# Designing an antibody Fv against a helix-turn-helix domain-containing protein

The target, a helix-turn-helix domain-containing protein from Gammaproteobacteria (residues written without a prefix): MSNQESYLRLLSESGLTQAQSAELITAVTQRPCSVRTVRSWLADSTKPSARPCPDWAIAALTKGITELSNT

The starting Fv (heavy chain H: and light chain L:, each numbered sequentially): VH: QVQLQQSGAELVRPGTSVKMSCKAAGYTSTNQFIGWIKQRPGHGLEWIGDIEIEDGYTNYNEKFKVKATLTADTSSVTAYMQLSSLTSEDSAIYYCTRSRLGMPTYWGQGTLVTVSA VL: DIVMTQSPSSLAMSVGQKVTLSCKSSQSLLTEVLNLNWLAWYQQKPGQSPKMLVYFASKRASGVPDRFIGSGSGTDFTLTISSVQAEDLADYFCQQFFSFPRTFGAGTKLELK

Backbone model:
Amino acid sequence: MSNQESYLRLLSESGLTQAQSAELITAVTQRPCSVRTVRSWLADSTKPSARPCPDWAIAALTKGITELSNT
Amino acid sequence: QVQLQQSGAELVRPGTSVKMSCKAAGYTSTNQFIGWIKQRPGHGLEWIGDIEIEDGYTNYNEKFKVKATLTADTSSVTAYMQLSSLTSEDSAIYYCTRSRLGMPTYWGQGTLVTVSA
Amino acid sequence: DIVMTQSPSSLAMSVGQKVTLSCKSSQSLLTEVLNLNWLAWYQQKPGQSPKMLVYFASKRASGVPDRFIGSGSGTDFTLTISSVQAEDLADYFCQQFFSFPRTFGAGTKLELK
């Protein structure tokens, strides 16, 4: 499963929007992550704005979803 | 359980440096930030900065950027803070913290630093 | 820097009384996208490290008694202790983690009397 597919699955399963996922990644990594960056990771690979979704983004989003759910 | 074990109390002279440690027991993950907080009687709590253990990424309070240097050793899961050019204003208890979503959730026992001529 | 203002600075209460502590921030701590307020409350008993009581303004940390109730949004936040116990004698701090640098309020000292 590609990182793009993994990211989309995380959004679908968590109910988060792309904007919400960007804010959560920012909180986890303590580094800026804009919704524009998320959209670039999820863009069709044929578009000039497309960027590969990095492994660290999957790890950060997964951790954020887990920590948001925990007491 | 999450335990943060800090190094022991330090009695040091003005103008010297001190380096203290904070070991995060038995836990490894990405994006694990260890924060540092200064407490002096009558001055409350001041956030110094934090460091991500795996890659050494740091955030500093500008007030402390010259005074404090944060480092980490990934293999021992230990964060370090060095305070330079010590003065009596640096006499305090220094806590390390482990954060969740950027908030200090777990606190170490504190390291007392006393700067005395 | 976001300034965190706590009131009162100290408070003396009898066991069983309701206590309300105020924390105000110099700017909003609400991310509307997530609908979260980036505010935590800590308790520090004499000679001990701080302990988190409440995070995201209103969520109780694990193991924290039900009598500790966080509320508020934006710039105005409240920690309520519905029925004070003897073991609640401590300093109470709010802290914002909305932006860098992280900042704390000056604290409220709760005394029994």

All structures and binding outcomes here are predicted by computation, not measured.

## The rim of the binding site

Round 1. If the binder is given H:N31V/L:F100Y, it is predicted to bind far worse. In CDR-H1, H:N31 lies against V28 and T29 and hydrogen-bonds to K63 through its backbone, while L:F100 in CDR-L3 rests on Q30. The variant has no reliable pose, and neither edit can be singled out.

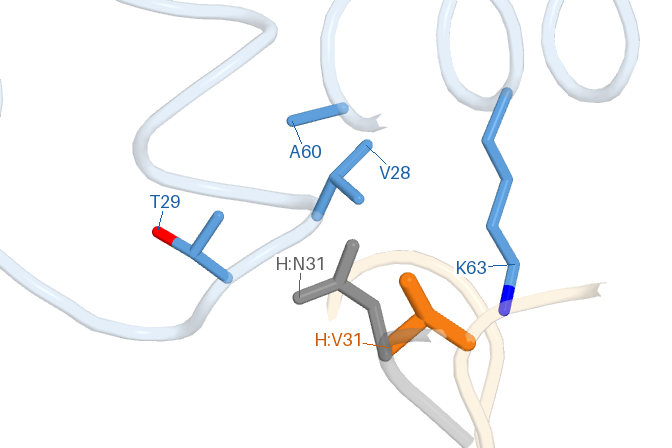
H:N31V overlaid on the earlier pose near V28, T29 and K63, with the old side chain gray, the new one orange and target residues blue. The close-ups each come from a single predicted structure, whose polar contacts are dashed; some don't hold up in repeat predictions, and the text doesn't count them.

Round 2. Predicted affinity after L:F56Y stands far below that of the current lead, still the starting design. This CDR-L2 phenylalanine sits against L68. The variant cannot be placed confidently, but the added hydroxyl may be poorly accommodated beside a nonpolar leucine.

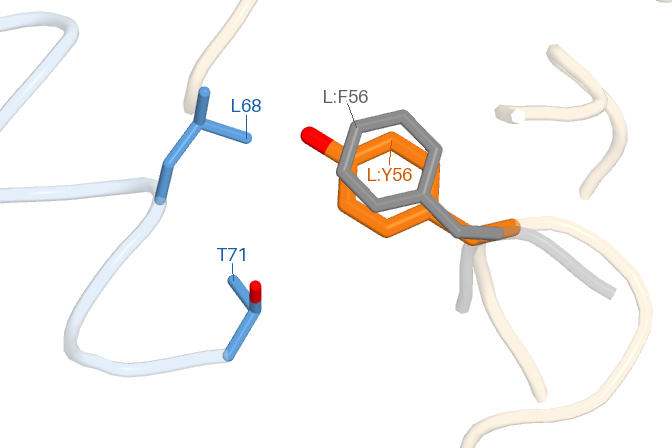
L:F56Y with L68 and T71.

Round 3. Assuming the binder acquires H:Y57F/L:R102S, the complex is expected to be much less stable. H:Y57 in CDR-H2 leans on R31, and L:R102 in CDR-L3 grazes Q30. A hydroxyl and a positive charge disappear together, and no dependable pose shows which matters.

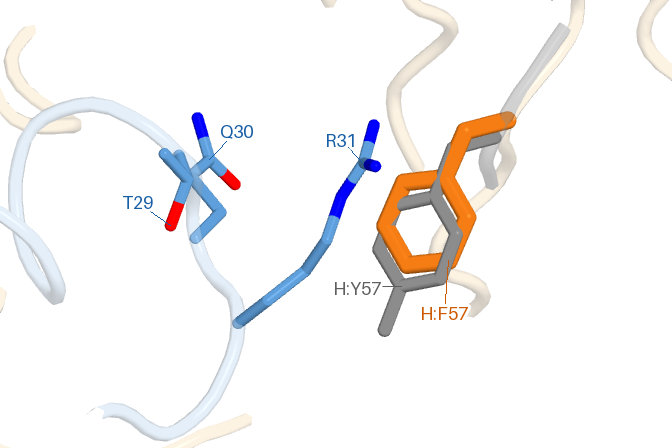
H:Y57F overlaid on the earlier pose near Q30 and R31.

## CDR-H1 and the surface around V28

Round 4. Provided H:N31W/H:R100K is present, the binder's hold is predicted to tighten. The tryptophan keeps V28 and T29 and spreads across W56, A59, A60 and K63, although the backbone bonds from H:30 and H:31 to K63 disappear. In CDR-H3, lysine lies against E67 as arginine did. Elsewhere, H:E52 gains a salt bridge to R31 and L:T31 a hydrogen bond to E23. Burying a largely nonpolar patch under the indole is a plausible explanation, though the edits are not separated. This becomes the current lead.

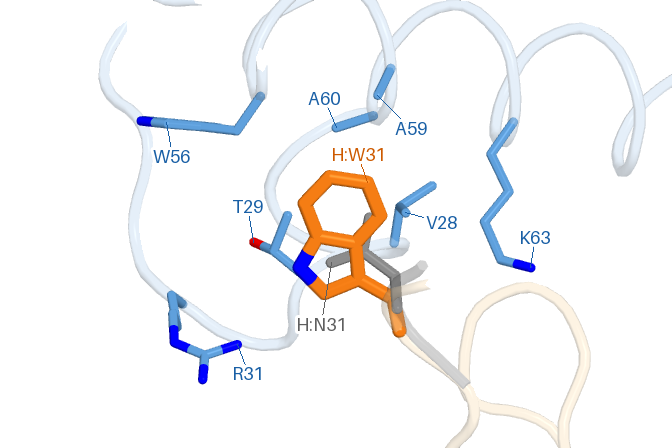
H:N31W with V28, T29, W56, A59, A60 and K63.

Round 5. What H:W31N/H:F33T produces is much weaker predicted binding. Small polar side chains replace both the indole and the CDR-H1 ring that covers T29 and Q30. No credible pose remains, perhaps because so much packing surface is removed at once.

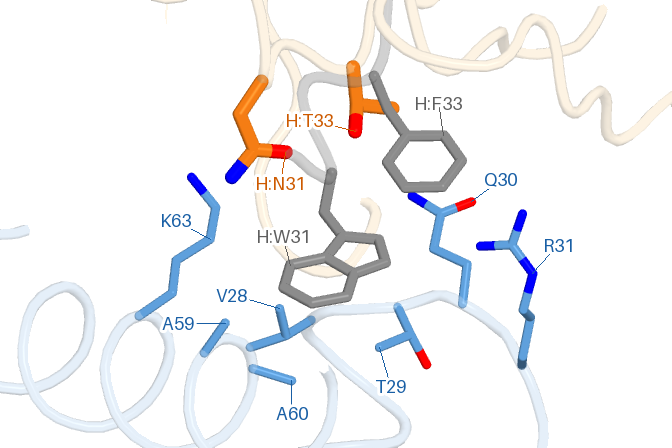
H:W31N/H:F33T overlaid on the earlier pose near V28, T29, Q30 and K63.

## CDR-L1, CDR-H3 and the helix bearing E23

Round 6. The L:V33T change seems to do little to predicted binding. Threonine, shaped much like valine, preserves this CDR-L1 position's packing against A19 and Q20 and its backbone bond to Q20, and also touches E23. The H:E52 salt bridge lapses without evident cost. The edit is not kept.

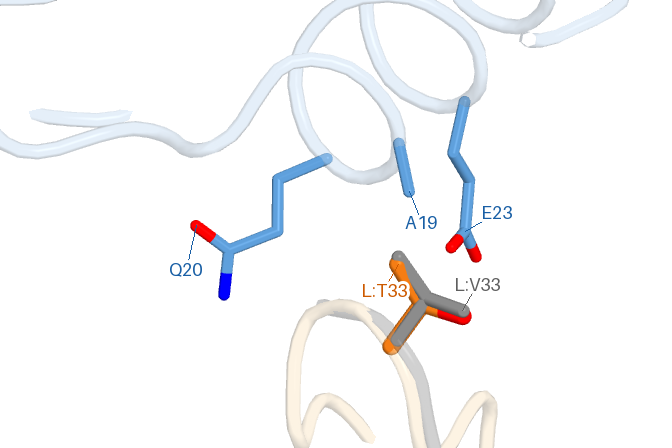
L:V33T with A19, Q20 and E23.

Round 7. Given H:Y57F/H:L101Y/L:T31I, the binder is expected to bind far worse. H:L101 in CDR-H3 nestles among L24, A27, E67 and L68. Tyrosine still reaches E67 and L68 but trades L24 and A27 for V28, and the pose shifts, suggesting that the ring is too bulky. Isoleucine at L:31 also forfeits the hydrogen bond to E23, while H:F57 stays on R31. Several causes are therefore possible.

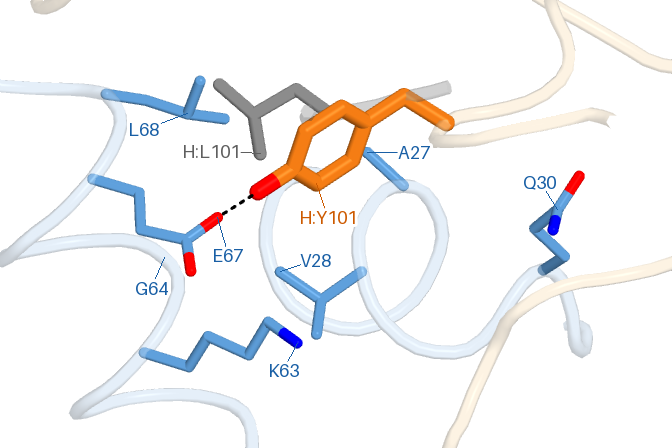
H:L101Y with A27, V28, E67 and L68.

Round 8. Computed affinity after L:L34E/L:L36V/L:F100Y falls far below that of the current lead. L:L34 packs against Q20 and E23, whereas glutamate only brushes Q20, possibly repelled by E23. Shortening L:L36 removes a faint contact with L68. L:Y100 hydrogen-bonds to Q30, but H:D50 and H:N59 in CDR-H2 lose their bonds to it, so a new bond need not be a net gain.

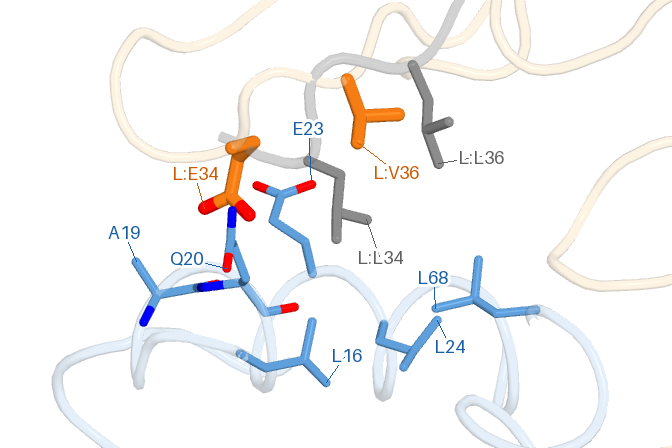
L:L34E/L:L36V with Q20, E23 and L68.

Round 9. With L:L34Y alone, the modelled complex is much less stable. The tyrosine leaves Q20 and E23 for L16 and L68. Farther away, H:D50 and H:N59 release Q30, and H:K100 leaves E67. The larger side chain appears to disturb how the whole Fv sits.

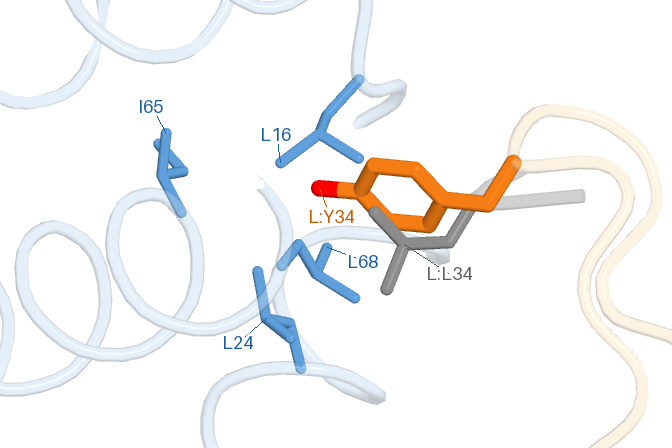
L:L34Y near L16, L24 and L68, with the earlier binder overlaid on the new pose.

Round 10. With L:W38L present, the binder's predicted grip holds about steady. The CDR-L1 tryptophan touches A27, while leucine makes no lasting contact. L:L34 picks up L24, perhaps offsetting this and the loss of the H:D50 and L:F100 contacts with Q30. The current lead keeps tryptophan.

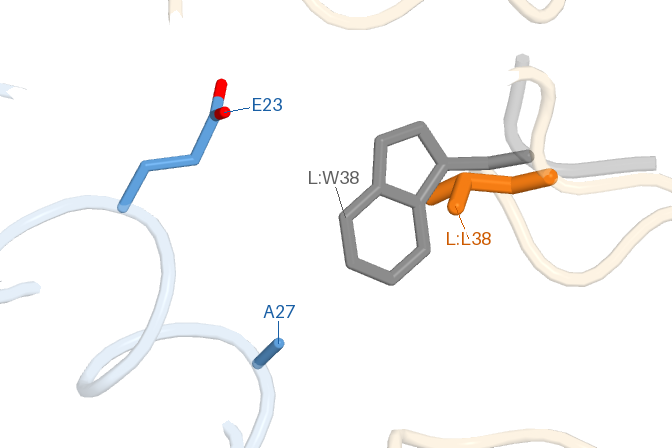
L:W38L with E23 and A27.

## The Q30–R31 loop and the target's C-terminus

Round 11. H:F33Q/H:D55N produces far weaker predicted binding. One edit removes the ring lying on T29 and Q30, and the other neutralizes the CDR-H2 aspartate that forms a salt bridge with R31. Either could unsettle this loop, but the variant's pose is too uncertain to tell.

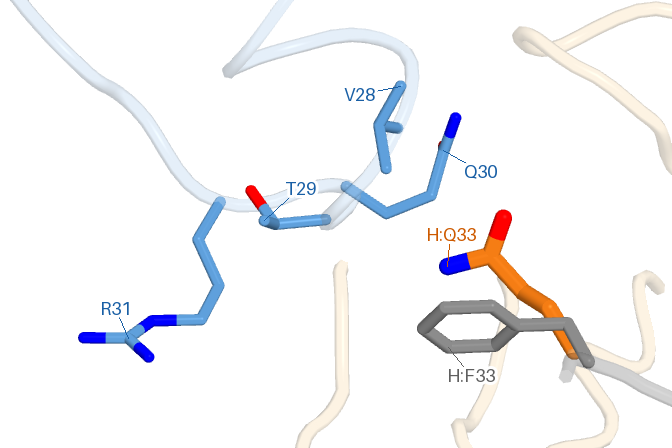
H:F33Q with T29, Q30 and R31.

Round 12. The L:Y55M change seems to leave computed binding about the same. Methionine at this framework position touches the terminal T71 as tyrosine does, so the ring appears unnecessary. The edit is not carried forward.

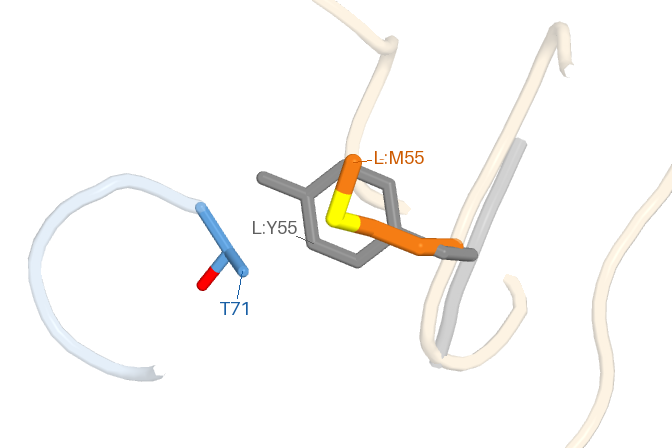
L:Y55M with T71.

## Around E23, K63 and R31

Round 13. If the binder is given L:T31S, it is predicted to bind better. Serine retains the hydrogen bond to E23 but sheds threonine's packing against it. H:T30 regains its backbone bond to K63, while H:W31 loses A59 and H:E52 loses R31. Dropping the methyl may let the interface settle, though the contacts do not clearly explain the gain. This becomes the current lead.

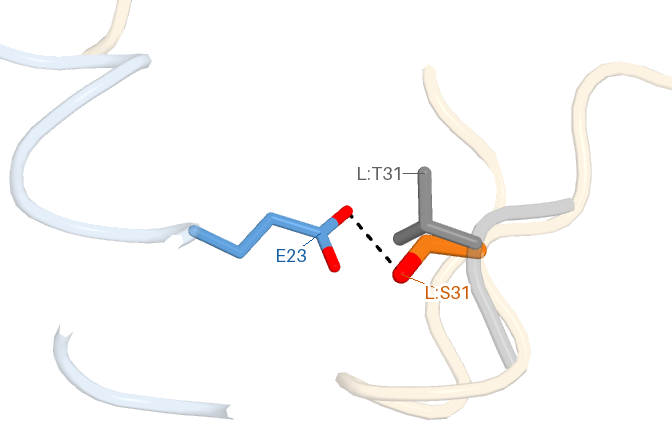
L:T31S with E23.

Round 14. Predicted affinity after L:V33T/L:N35R stands roughly level with that of the current lead. Threonine again preserves the contacts with A19 and Q20, this time without E23. Neither asparagine nor arginine at L:35 engages the target consistently, so the added charge has no apparent partner. Neither edit is kept.

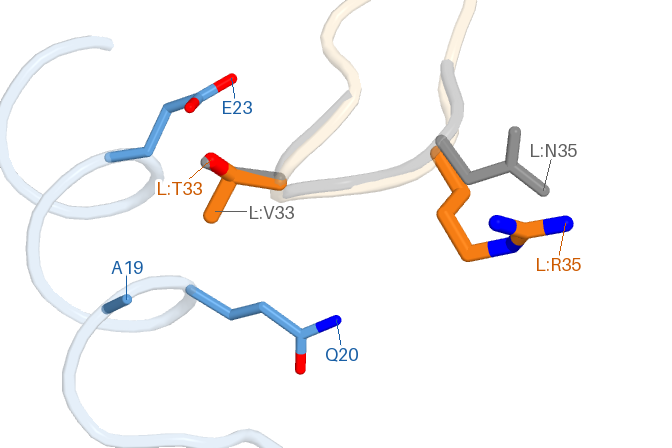
L:V33T/L:N35R with A19, Q20 and E23.

Round 15. Assuming the binder acquires H:S29D/L:V33N/L:F97A, the complex is expected to be more stable. Aspartate in CDR-H1 turns a glancing contact with K63 into a salt bridge, although the like-charged H:R98 now lies near that lysine too. L:N33 keeps valine's contacts with A19 and Q20 and adds hydrogen bonds to E23 and the A19 backbone. L:97 in CDR-L3 makes no steady contact before or after. The new polar pairings probably help, but no edit is tested alone. All three enter the current lead.

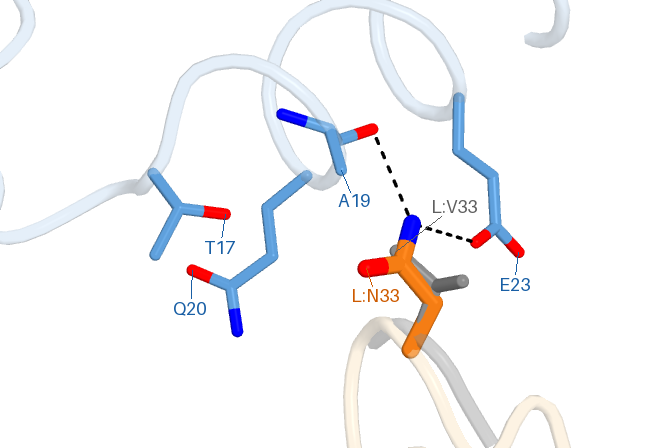
L:V33N with A19, Q20 and E23.

Round 16. Provided H:Y57H is present, the modelled hold stays much the same. Histidine rests against R31 as tyrosine does, suggesting that either polar ring can serve beside the arginine. Tyrosine is retained.

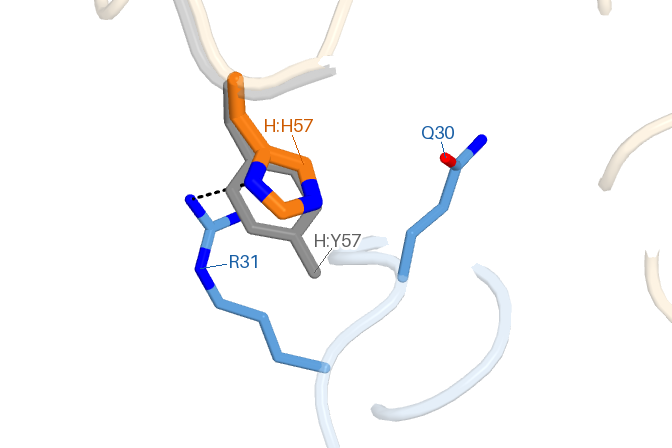
H:Y57H with Q30 and R31.

Round 17. What L:N33R produces is weaker predicted binding. Arginine still touches A19 and keeps the backbone bond to Q20, but loses the Q20 packing and the hydrogen bonds to A19 and E23. Despite its charge, it forms no salt bridge with E23, perhaps because it is too long for this position.

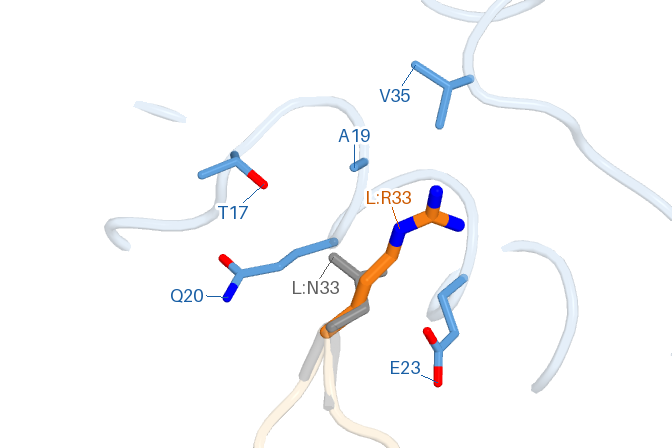
L:N33R with A19, Q20 and E23.

Round 18. The H:F33K/L:L34Y change seems to hurt predicted binding badly. Lysine stays on T29 and Q30 and bonds to the T29 backbone, but brings positive charge near the R31 loop. Tyrosine keeps Q20 and E23 this time, adding L16 and a bond to the Q20 backbone. However, H:L101 loses L24, and H:N59 switches from the side chain of Q30 to its backbone. Round 9 suggests that the tyrosine alone could account for the decline.

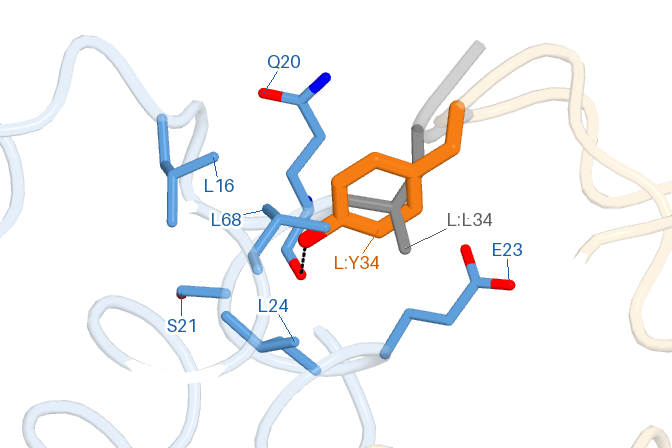
L:L34Y with L16, Q20, E23 and L24.

## The interface as a whole

The best design comes from round 15 and carries H:S29D/H:N31W/H:R100K/L:T31S/L:V33N/L:F97A. It is predicted to bind far better than the start, through a confidently modelled interface.

Its sequence is: VH: QVQLQQSGAELVRPGTSVKMSCKAAGYTDTWQFIGWIKQRPGHGLEWIGDIEIEDGYTNYNEKFKVKATLTADTSSVTAYMQLSSLTSEDSAIYYCTRSKLGMPTYWGQGTLVTVSA VL: DIVMTQSPSSLAMSVGQKVTLSCKSSQSLLSENLNLNWLAWYQQKPGQSPKMLVYFASKRASGVPDRFIGSGSGTDFTLTISSVQAEDLADYFCQQAFSFPRTFGAGTKLELK

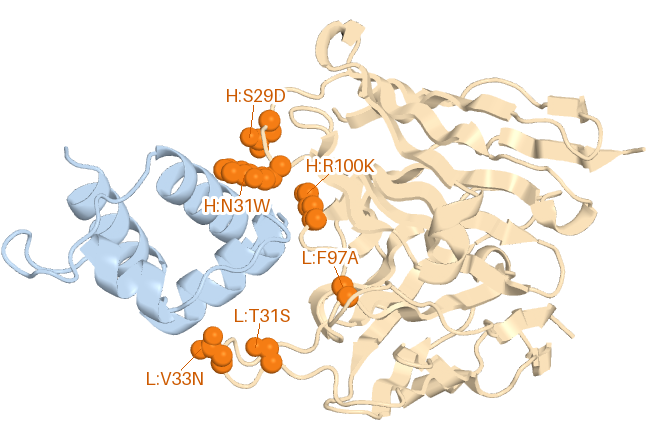
The final complex, with the target pale blue, the binder pale orange and side chains that differ from the start as orange spheres.

The predictions favor nonpolar packing flanked by well-placed polar groups. Tryptophan at H:31 covers the patch around V28, W56 and A60, leucine at H:101 fits among L24, A27 and L68, and phenylalanine at L:56 meets L68. Along the E23 helix, they favor leucine at L:34, with short hydrogen-bonding side chains at L:31 and L:33.

On the heavy chain, the favored design pairs aspartates at H:29 and H:55 with K63 and R31. The Q30 loop is held by phenylalanine at H:33, a polar ring at H:57 and hydrogen bonds from H:D50 and H:N59. L:38 and L:55 appear more forgiving.

The predictions most clearly disfavor tyrosine at L:34 or L:56 and arginine at L:33. Replacing H:F33, enlarging H:L101 and neutralizing H:D55 also look risky, although each is tried only alongside other edits.